The target is a Bacillus protein annotated as a group-specific protein, and the sequence used here may be a single domain of it.

Target sequence: MKVLEKKIKKMMMDLKYLMNHGEVDMDIADVRYQKMLFVALEATGKDYTLHLHEQDKSFLSVSLV

The site is mostly helical, with neighboring strands and a loop. It mixes nonpolar side chains with charged ones, mainly lysine and arginine. The binder is an antibody Fv with a heavy chain (HC) and a light chain (LC).

Starting design: VH: QVQLVQSGAEVKKPGSSVKVSCKASGGSFSDFDPSWVRQAPGQGLEWMGWILSFEGVTNYAQKFQGRVIITADESSNTAYMELNSLKSEDTAVYYCAKEGPTDTSSGYIEYYYGLDIWGQGTMVTVSS VL: DIVLTQTPLSLPVSLGDQASISCRSSQSLLQSNGITYLHWYLQKPGQSPKLLIYKVSNRFSGVPDRFSGSGSGTDFTLKISRVEAEDLGVYFCSQSENPLKTTFGAGTKLELK

Co-folded model of the target and the binder:
Amino acid sequence: MKVLEKKIKKMMMDLKYLMNHGEVDMDIADVRYQKMLFVALEATGKDYTLHLHEQDKSFLSVSLV
Amino acid sequence: QVQLVQSGAEVKKPGSSVKVSCKASGGSFSDFDPSWVRQAPGQGLEWMGWILSFEGVTNYAQKFQGRVIITADESSNTAYMELNSLKSEDTAVYYCAKEGPTDTSSGYIEYYYGLDIWGQGTMVTVSS
Amino acid sequence: DIVLTQTPLSLPVSLGDQASISCRSSQSLLQSNGITYLHWYLQKPGQSPKLLIYKVSNRFSGVPDRFSGSGSGTDFTLKISRVEAEDLGVYFCSQSENPLKTTFGAGTKLELK
Repeated sequence: MKVLEKKIKKMMMDLKYLMNHGEVDMDIADVRYQKMLFVALEATGKDYTLHLHEQDKSFLSVSLV
Repeated sequence: QVQLVQSGAEVKKPGSSVKVSCKASGGSFSDFDPSWVRQAPGQGLEWMGWILSFEGVTNYAQKFQGRVIITADESSNTAYMELNSLKSEDTAVYYCAKEGPTDTSSGYIEYYYGLDIWGQGTMVTVSS
Repeated sequence: DIVLTQTPLSLPVSLGDQASISCRSSQSLLQSNGITYLHWYLQKPGQSPKLLIYKVSNRFSGVPDRFSGSGSGTDFTLKISRVEAEDLGVYFCSQSENPLKTTFGAGTKLELK
């Protein structure tokens, strides 16, 4: 399905960005996307923290520890 | 109003499996992301896991990892919870439950209301 | 896993009494987004649980104003200003480890003396 493929692509891009830069931002209101990403993150075994974006509170930031 | 209607009570032998259904009526499949919660007789509530039905993504409590399979079927607007290798301690009422609708009128902080819609429960009895 | 400890486990009351139920977590429930996903449910005999209070202090639709929730960090309280017969049952607190896991307290049975 094209919608699901687009969501998976977005998640893979966010994961790649996180691994390369140590931090990625996501929409704080998109809880379904957050659940999907965090299941994938837990599977990696890497430690991470969550925090509100310092400049834009509509974003949730994920940082690798 | 969304309603969750579950399949009927079951009596099972140890070592067998059970599959409980949870049909959502009055809602959209793309917003149907139920959790499964069980309650042994006279005991408290125990979260088992959830599914993002459209995406097919699951997350299980560690206690049930390897024994529970949560699935969903878009054509029937129904979620399923299968519990394998049943033991007598698996005797319980099994509930499906969902989070309420998103309230965006007050911003993003109201997005997550807890489990506000519950199925009627399905009694599963495991005895020899 | 986060453990929620409810006290008391049984709370005998007379109708019209004020009741207070405690839920204590093994670690802070304040999420990085500033939200605390601490909820309260009431389960009457033979019924499914019903959401009562969400996010510490917000009454769910149709819940009377005699119910109030408060607390922060690790310590949370549900109060009933004047207990009515329809309030009897088992109260559960819950938390959601945003967004992955949910846990419940063991429950507090509100019952007549």

Numbering is sequential along each chain. Binder residues are marked HC or LC, and unmarked residues are the target's. Each mutant is compared with the baseline, the best design so far. All structures, and all gains, losses and neutral effects, are computed rather than measured.

## HC D103I

Let's talk about HC D103I. HC Asp103, in CDR-H3, has no lasting contact with the target. The change is predicted to hurt binding. The mutant cannot be placed reliably on the target, and no lost contact explains why. We keep the starting design.

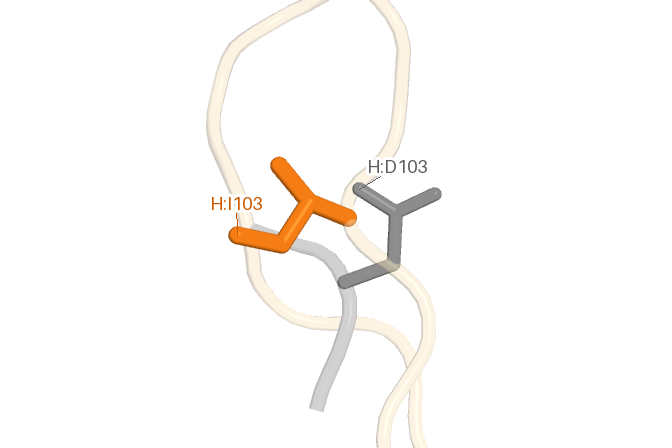
HC D103I is overlaid on the earlier pose, with the old side chain gray and the new one orange; target residues would be blue, but none is near enough to draw. Only one of the repeated predictions is pictured each time, with dashes for its possible hydrogen bonds; the description keeps to bonds found in a majority of the models.

## HC S30N/E99D

HC Ser30 in CDR-H1 makes a backbone hydrogen bond to Arg32, and HC Glu99 in CDR-H3 forms a salt bridge with Lys35. With HC S30N/E99D, predicted binding holds steady. Both interactions survive, probably because a backbone bond depends little on the side chain and aspartate keeps the negative charge. The baseline stays.

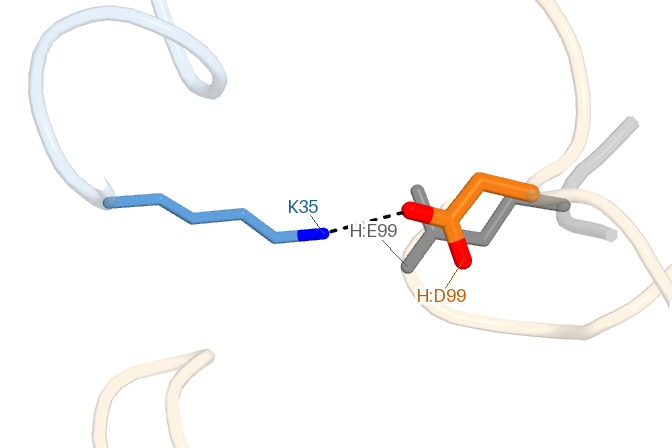
HC E99D is shown with the target's Lys35.

## HC L52S/Y112H

HC Leu52 in CDR-H2 rests against Lys35 and Met36, and HC Tyr112 in CDR-H3 against Val31. When HC L52S/Y112H is introduced into the baseline, predicted binding declines sharply. No dependable pose emerges. Serine may be a poor match for the nonpolar space that leucine fills, but we cannot separate the two changes. Neither is kept.

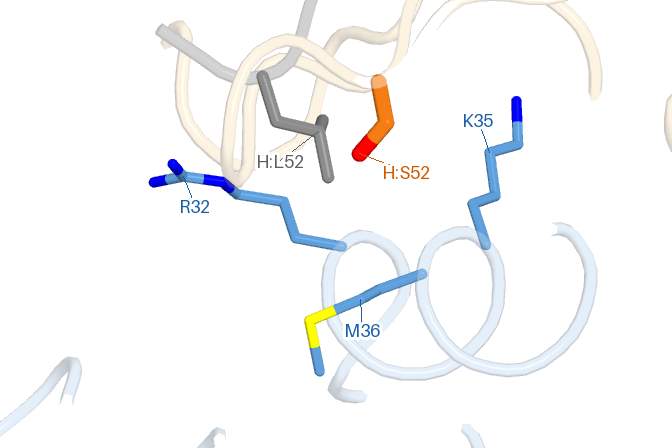
HC L52S is shown with Arg32, Lys35 and Met36.

## HC D33Q/Y111M

Let's talk about HC D33Q/Y111M. HC Asp33 in CDR-H1 pairs with the charge of Arg32, while HC Tyr111 in CDR-H3 touches Val31. The pair leaves predicted binding about the same. Methionine keeps the Val31 contact, but glutamine only grazes Arg32. This salt bridge may be dispensable, or the methionine may offset its loss. The baseline stays.

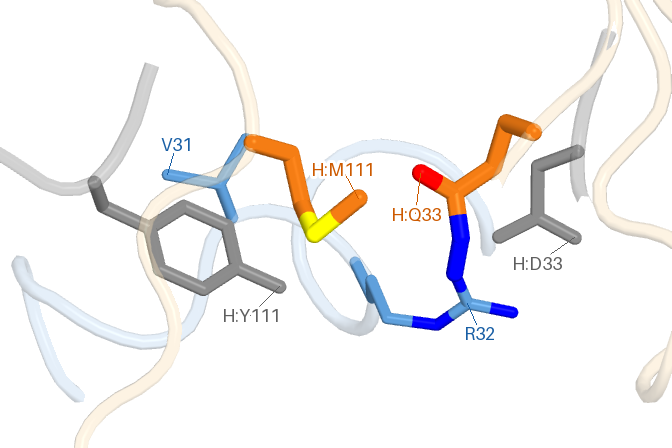
HC D33Q/Y111M is shown with Val31 and Arg32, the old binder overlaid on the new pose.

## HC V57W

HC Val57 in CDR-H2 sits against Met36 and Val39. With HC V57W, predicted binding weakens greatly. The model finds no convincing arrangement for the complex. A small branched side chain lies close to the helix here, and tryptophan is probably too bulky for that space. We keep valine.

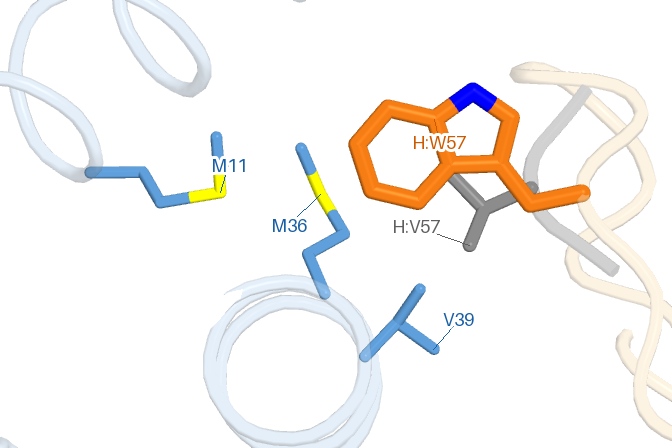
HC V57W is shown with Met11, Met36 and Val39.

## HC T58P

HC Thr58 in CDR-H2 only brushes Val39. When HC T58P is introduced, predicted binding drops steeply. The pose becomes uncertain. Proline restricts the backbone and removes an amide hydrogen, so it may distort the segment that holds HC Val57 and HC Asn59 against the target. We keep threonine.

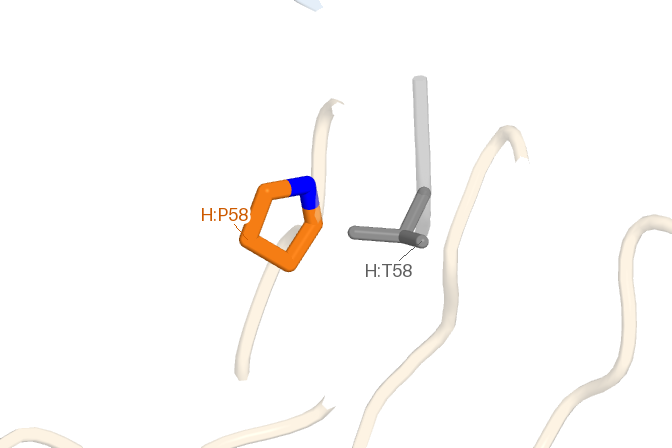
HC T58P is shown with no target residue close enough to draw.

## HC Y112R

Let's talk about HC Y112R. HC Tyr112 lies against Val31. The change is predicted to help binding, and this mutant becomes the baseline.

Arginine still touches Val31, presumably through the nonpolar part of its long side chain. Elsewhere, HC Leu52 gains contact with Arg32, LC Asn33 with His51, and LC Leu100 with Lys35. HC Val57 loses Met36, HC Asn59 loosens from Val39, and the HC Glu99 salt bridge to Lys35 disappears. The interface seems to resettle, but no single contact explains the gain.

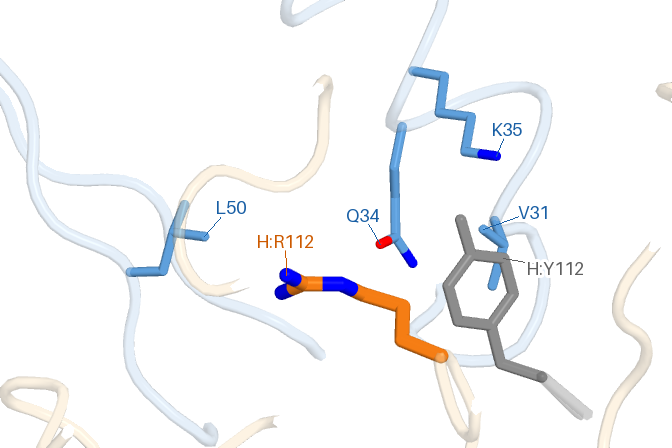
HC Y112R is shown with Val31, Gln34, Lys35 and Leu50.

## HC Y111N/LC L100K

In this baseline, HC Tyr111 touches Ile28 and Ala29, and LC Leu100 in CDR-L3 covers Lys35, Phe38, Val39 and Glu42. With HC Y111N/LC L100K, predicted binding weakens.

Neither new residue holds a contact, so lysine finds no stable salt bridge with Glu42. LC Pro99 gains Lys35, but HC Arg112 loses Val31 and LC Asn33 loses His51. Replacing two largely nonpolar side chains with polar ones probably costs packing, though we cannot divide the blame. The baseline stays.

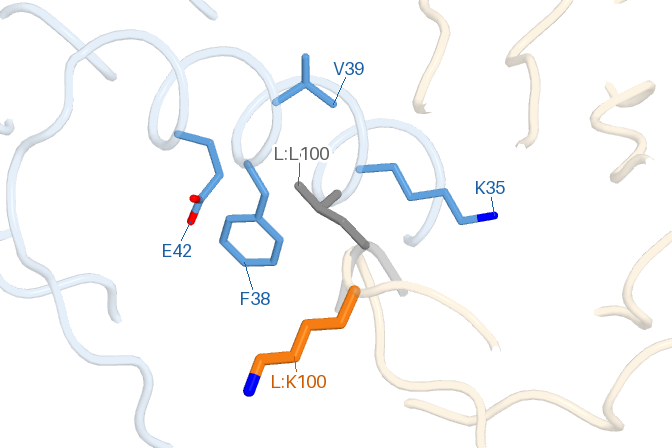
LC L100K is shown with Lys35, Phe38, Val39 and Glu42.

## LC S32Y

LC Ser32 in CDR-L1 hydrogen-bonds to the backbone of Leu50, on a target strand. When LC S32Y is introduced into the baseline, predicted binding improves, and we carry the change forward.

Tyrosine gives up the hydrogen bond but spreads over Leu50, His51, Leu52 and Leu60. Covering this leucine-rich patch with a large ring is probably worth more than one polar bond. HC Val57 also regains Met36, while HC Arg112 leaves Val31 and LC Asn33 leaves His51.

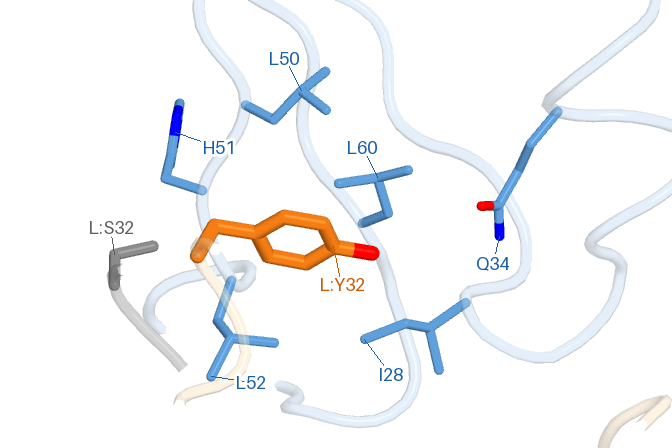
LC S32Y is shown with Ile28, Gln34, Leu50, His51, Leu52 and Leu60, the old binder overlaid on the new pose.

## HC I109P

Let's talk about HC I109P. HC Ile109 in CDR-H3 has only a glancing contact with Ala29. The change makes little difference to predicted binding. Proline settles against Ile28, so this loop position appears to tolerate a constrained backbone, but the contact brings no clear benefit. The baseline stays.

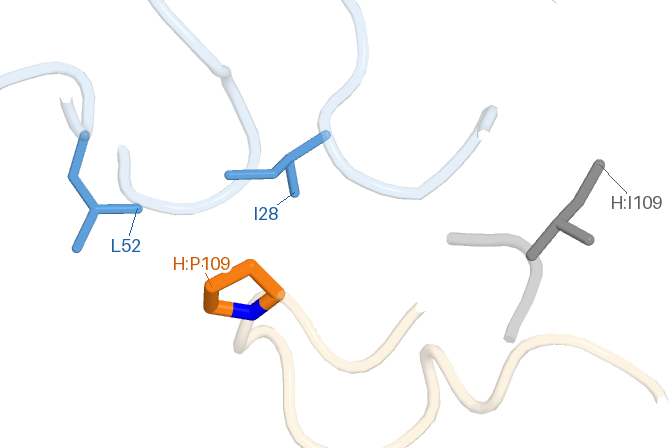
HC I109P is shown with the target's Ile28 and Leu52, the old binder overlaid on the new pose.

## LC Y32H/L100I

LC Tyr32 covers Leu50, His51, Leu52 and Leu60, and LC Leu100 meets Lys35, Phe38, Val39 and Glu42. With LC Y32H/L100I, predicted binding weakens.

Isoleucine keeps the partners that leucine has, whereas histidine retains only His51. HC Phe54 loses Val3 and HC Val57 loses Met36, although HC Tyr111 gains Ala29, HC Arg112 gains Val31 and LC Asn33 gains Leu52. The smaller, more polar ring's poor coverage of the leucines is a plausible cause, but neither change is tested alone. Neither is kept.

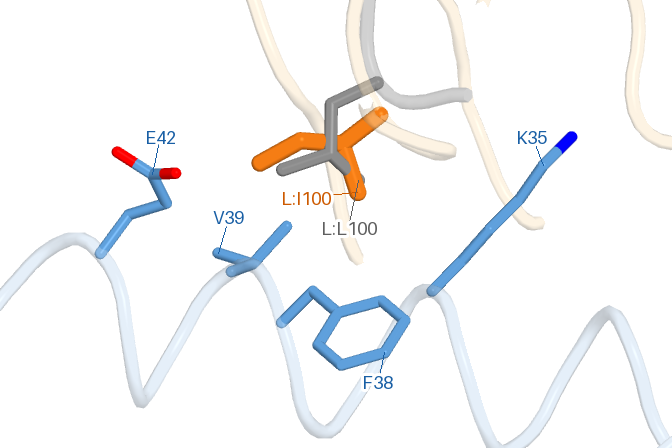
LC L100I is shown with Lys35, Phe38, Val39 and Glu42.

## HC L52F/N59V

HC Leu52 contacts Lys35 and Met36, while HC Asn59, also in CDR-H2, now just skims Val39. When HC L52F/N59V is introduced, predicted binding falls sharply. The complex has no trustworthy pose. A rigid ring may not fit where leucine does, although the valine could also contribute. The baseline stays.

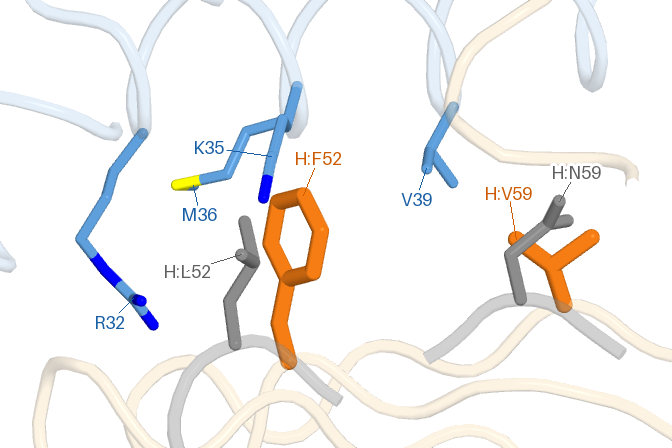
HC L52F/N59V is shown with Arg32, Lys35, Met36 and Val39.

## HC G107D

Let's talk about HC G107D. HC Gly107 in CDR-H3 makes only marginal contact with Ala29. Predicted binding is essentially unchanged. Aspartate finds no steady partner and probably faces solvent, where a charge neither costs nor earns much. We keep glycine.

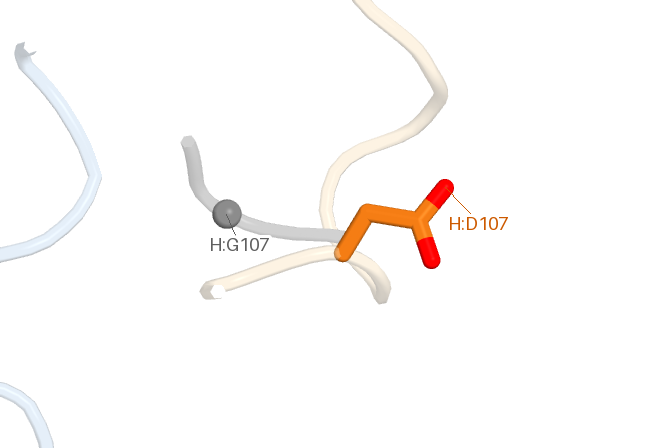
HC G107D is shown with the old binder overlaid on the new pose and no target residue near enough to draw.

## HC L52Y

HC Leu52 lies against Lys35 and Met36, and here it changes alone. With HC L52Y, predicted binding weakens greatly. The mutant cannot be positioned with confidence, and this time the loss belongs to one position. Together with the paired serine and phenylalanine mutants, this suggests a snug space suited to leucine's size and shape. We keep leucine.

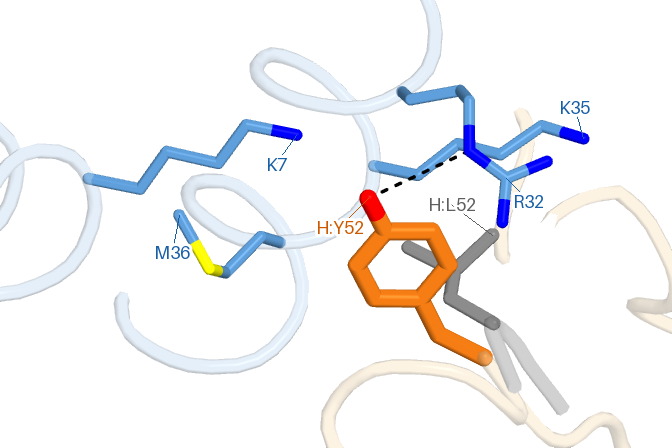
HC L52Y is shown with Lys7, Arg32, Lys35 and Met36.

## LC E97F/P99I

In CDR-L3, LC Glu97 has no persistent target contact, and LC Pro99 touches Phe38. When LC E97F/P99I is introduced into the baseline, predicted binding improves, and both changes are carried forward.

Isoleucine reaches Val31, Gln34, Lys35 and Phe38, while the new phenylalanine makes no steady contact. HC Arg112 returns to Val31, and LC Leu100 loses Glu42. Broader packing along the helix is a likely reason for the gain, but an indirect effect of LC E97F cannot be excluded.

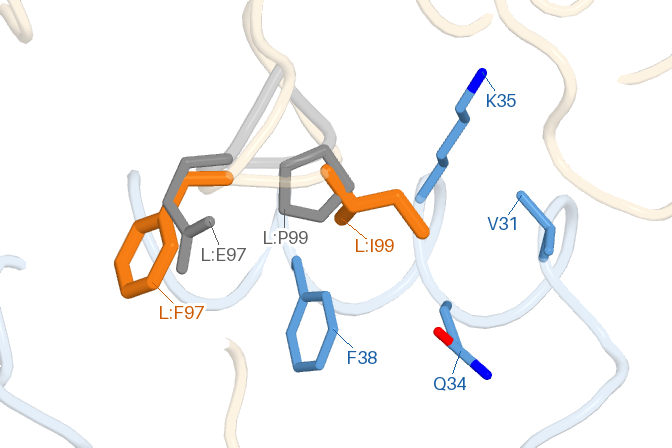
LC E97F/P99I is shown with Val31, Gln34, Lys35 and Phe38.

## HC F32Y

Let's talk about HC F32Y. HC Phe32 in CDR-H1 hardly reaches the target's Arg32. The change leaves predicted binding about where it is. Tyrosine makes the same faint contact, so its added hydroxyl apparently finds no useful partner on the target. The baseline stays.

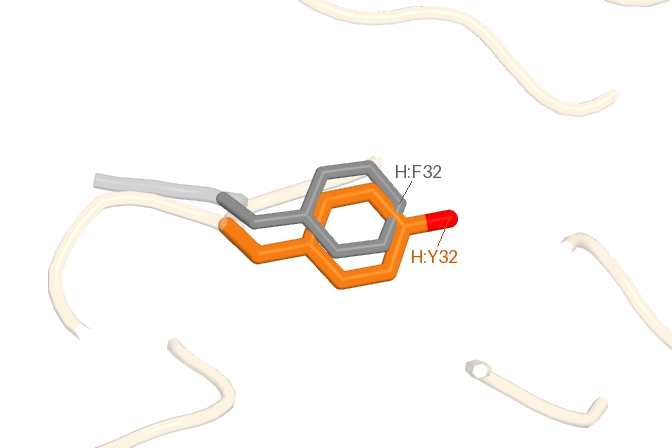
HC F32Y is shown with no target residue within drawing distance.

## HC D33W/L52F

HC Asp33 forms a salt bridge with Arg32, and HC Leu52 packs against Lys35 and Met36. With HC D33W/L52F, predicted binding weakens severely. No reliable pose is found. The result agrees with the other aromatic replacements of HC Leu52, but tryptophan also removes a charge and adds bulk, so both may contribute. Neither is kept.

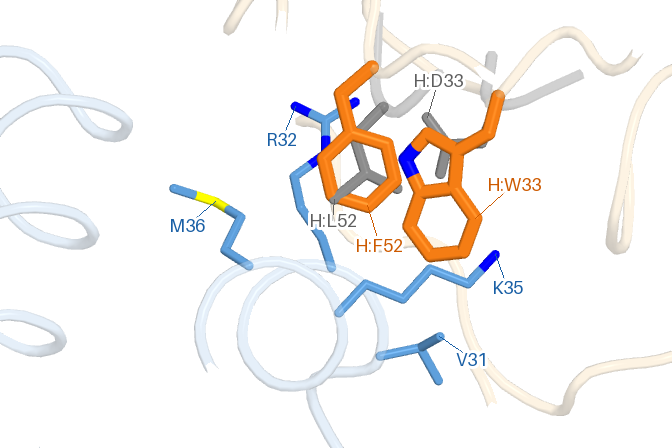
HC D33W/L52F is shown with Val31, Arg32, Lys35 and Met36.

## What the predictions favor

The overall best design carries HC Y112R and LC S32Y/E97F/P99I. It is predicted to bind far better than the starting design, and its interface is modelled with confidence.

Final design: VH: QVQLVQSGAEVKKPGSSVKVSCKASGGSFSDFDPSWVRQAPGQGLEWMGWILSFEGVTNYAQKFQGRVIITADESSNTAYMELNSLKSEDTAVYYCAKEGPTDTSSGYIEYRYGLDIWGQGTMVTVSS VL: DIVLTQTPLSLPVSLGDQASISCRSSQSLLQYNGITYLHWYLQKPGQSPKLLIYKVSNRFSGVPDRFSGSGSGTDFTLKISRVEAEDLGVYFCSQSFNILKTTFGAGTKLELK

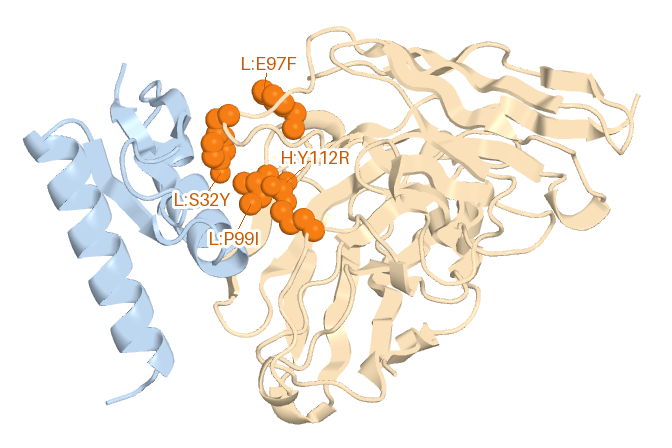
The final complex has the target in pale blue, the binder in pale orange, and side chains that differ from the start as orange spheres.

On the heavy chain, the predictions favor leaving CDR-H2 intact. HC Trp50, HC Leu52, HC Val57 and HC Asn59 together cover Lys35, Met36 and Val39, with leucine preferred at HC 52 and a compact side chain at HC 57. HC Phe54 rests on Val3 and Leu4. Acidic residues complement the basic patch, with HC Glu55 bridging to Lys7 and Arg32 and HC Asp33 to Arg32, although the latter bridge may be dispensable. Arginine is favored over tyrosine at HC 112, beside Val31, for reasons the contacts leave unclear.

On the light chain, the predictions favor broad nonpolar coverage. That means tyrosine at LC 32 over Ile28 and the leucine-rich strands, and branched aliphatic residues at LC 99 and LC 100 along the helix from Val31 to Val39. The evidence for isoleucine at LC 99 comes only in combination with phenylalanine at LC 97.

The changes to avoid are aromatic bulk at HC 52 or HC 57, proline at HC 58, and isoleucine at HC 103. On the weaker evidence of paired changes, the predictions also disfavor polar replacements for the packing residues at HC 52, HC 111, LC 32 and LC 100.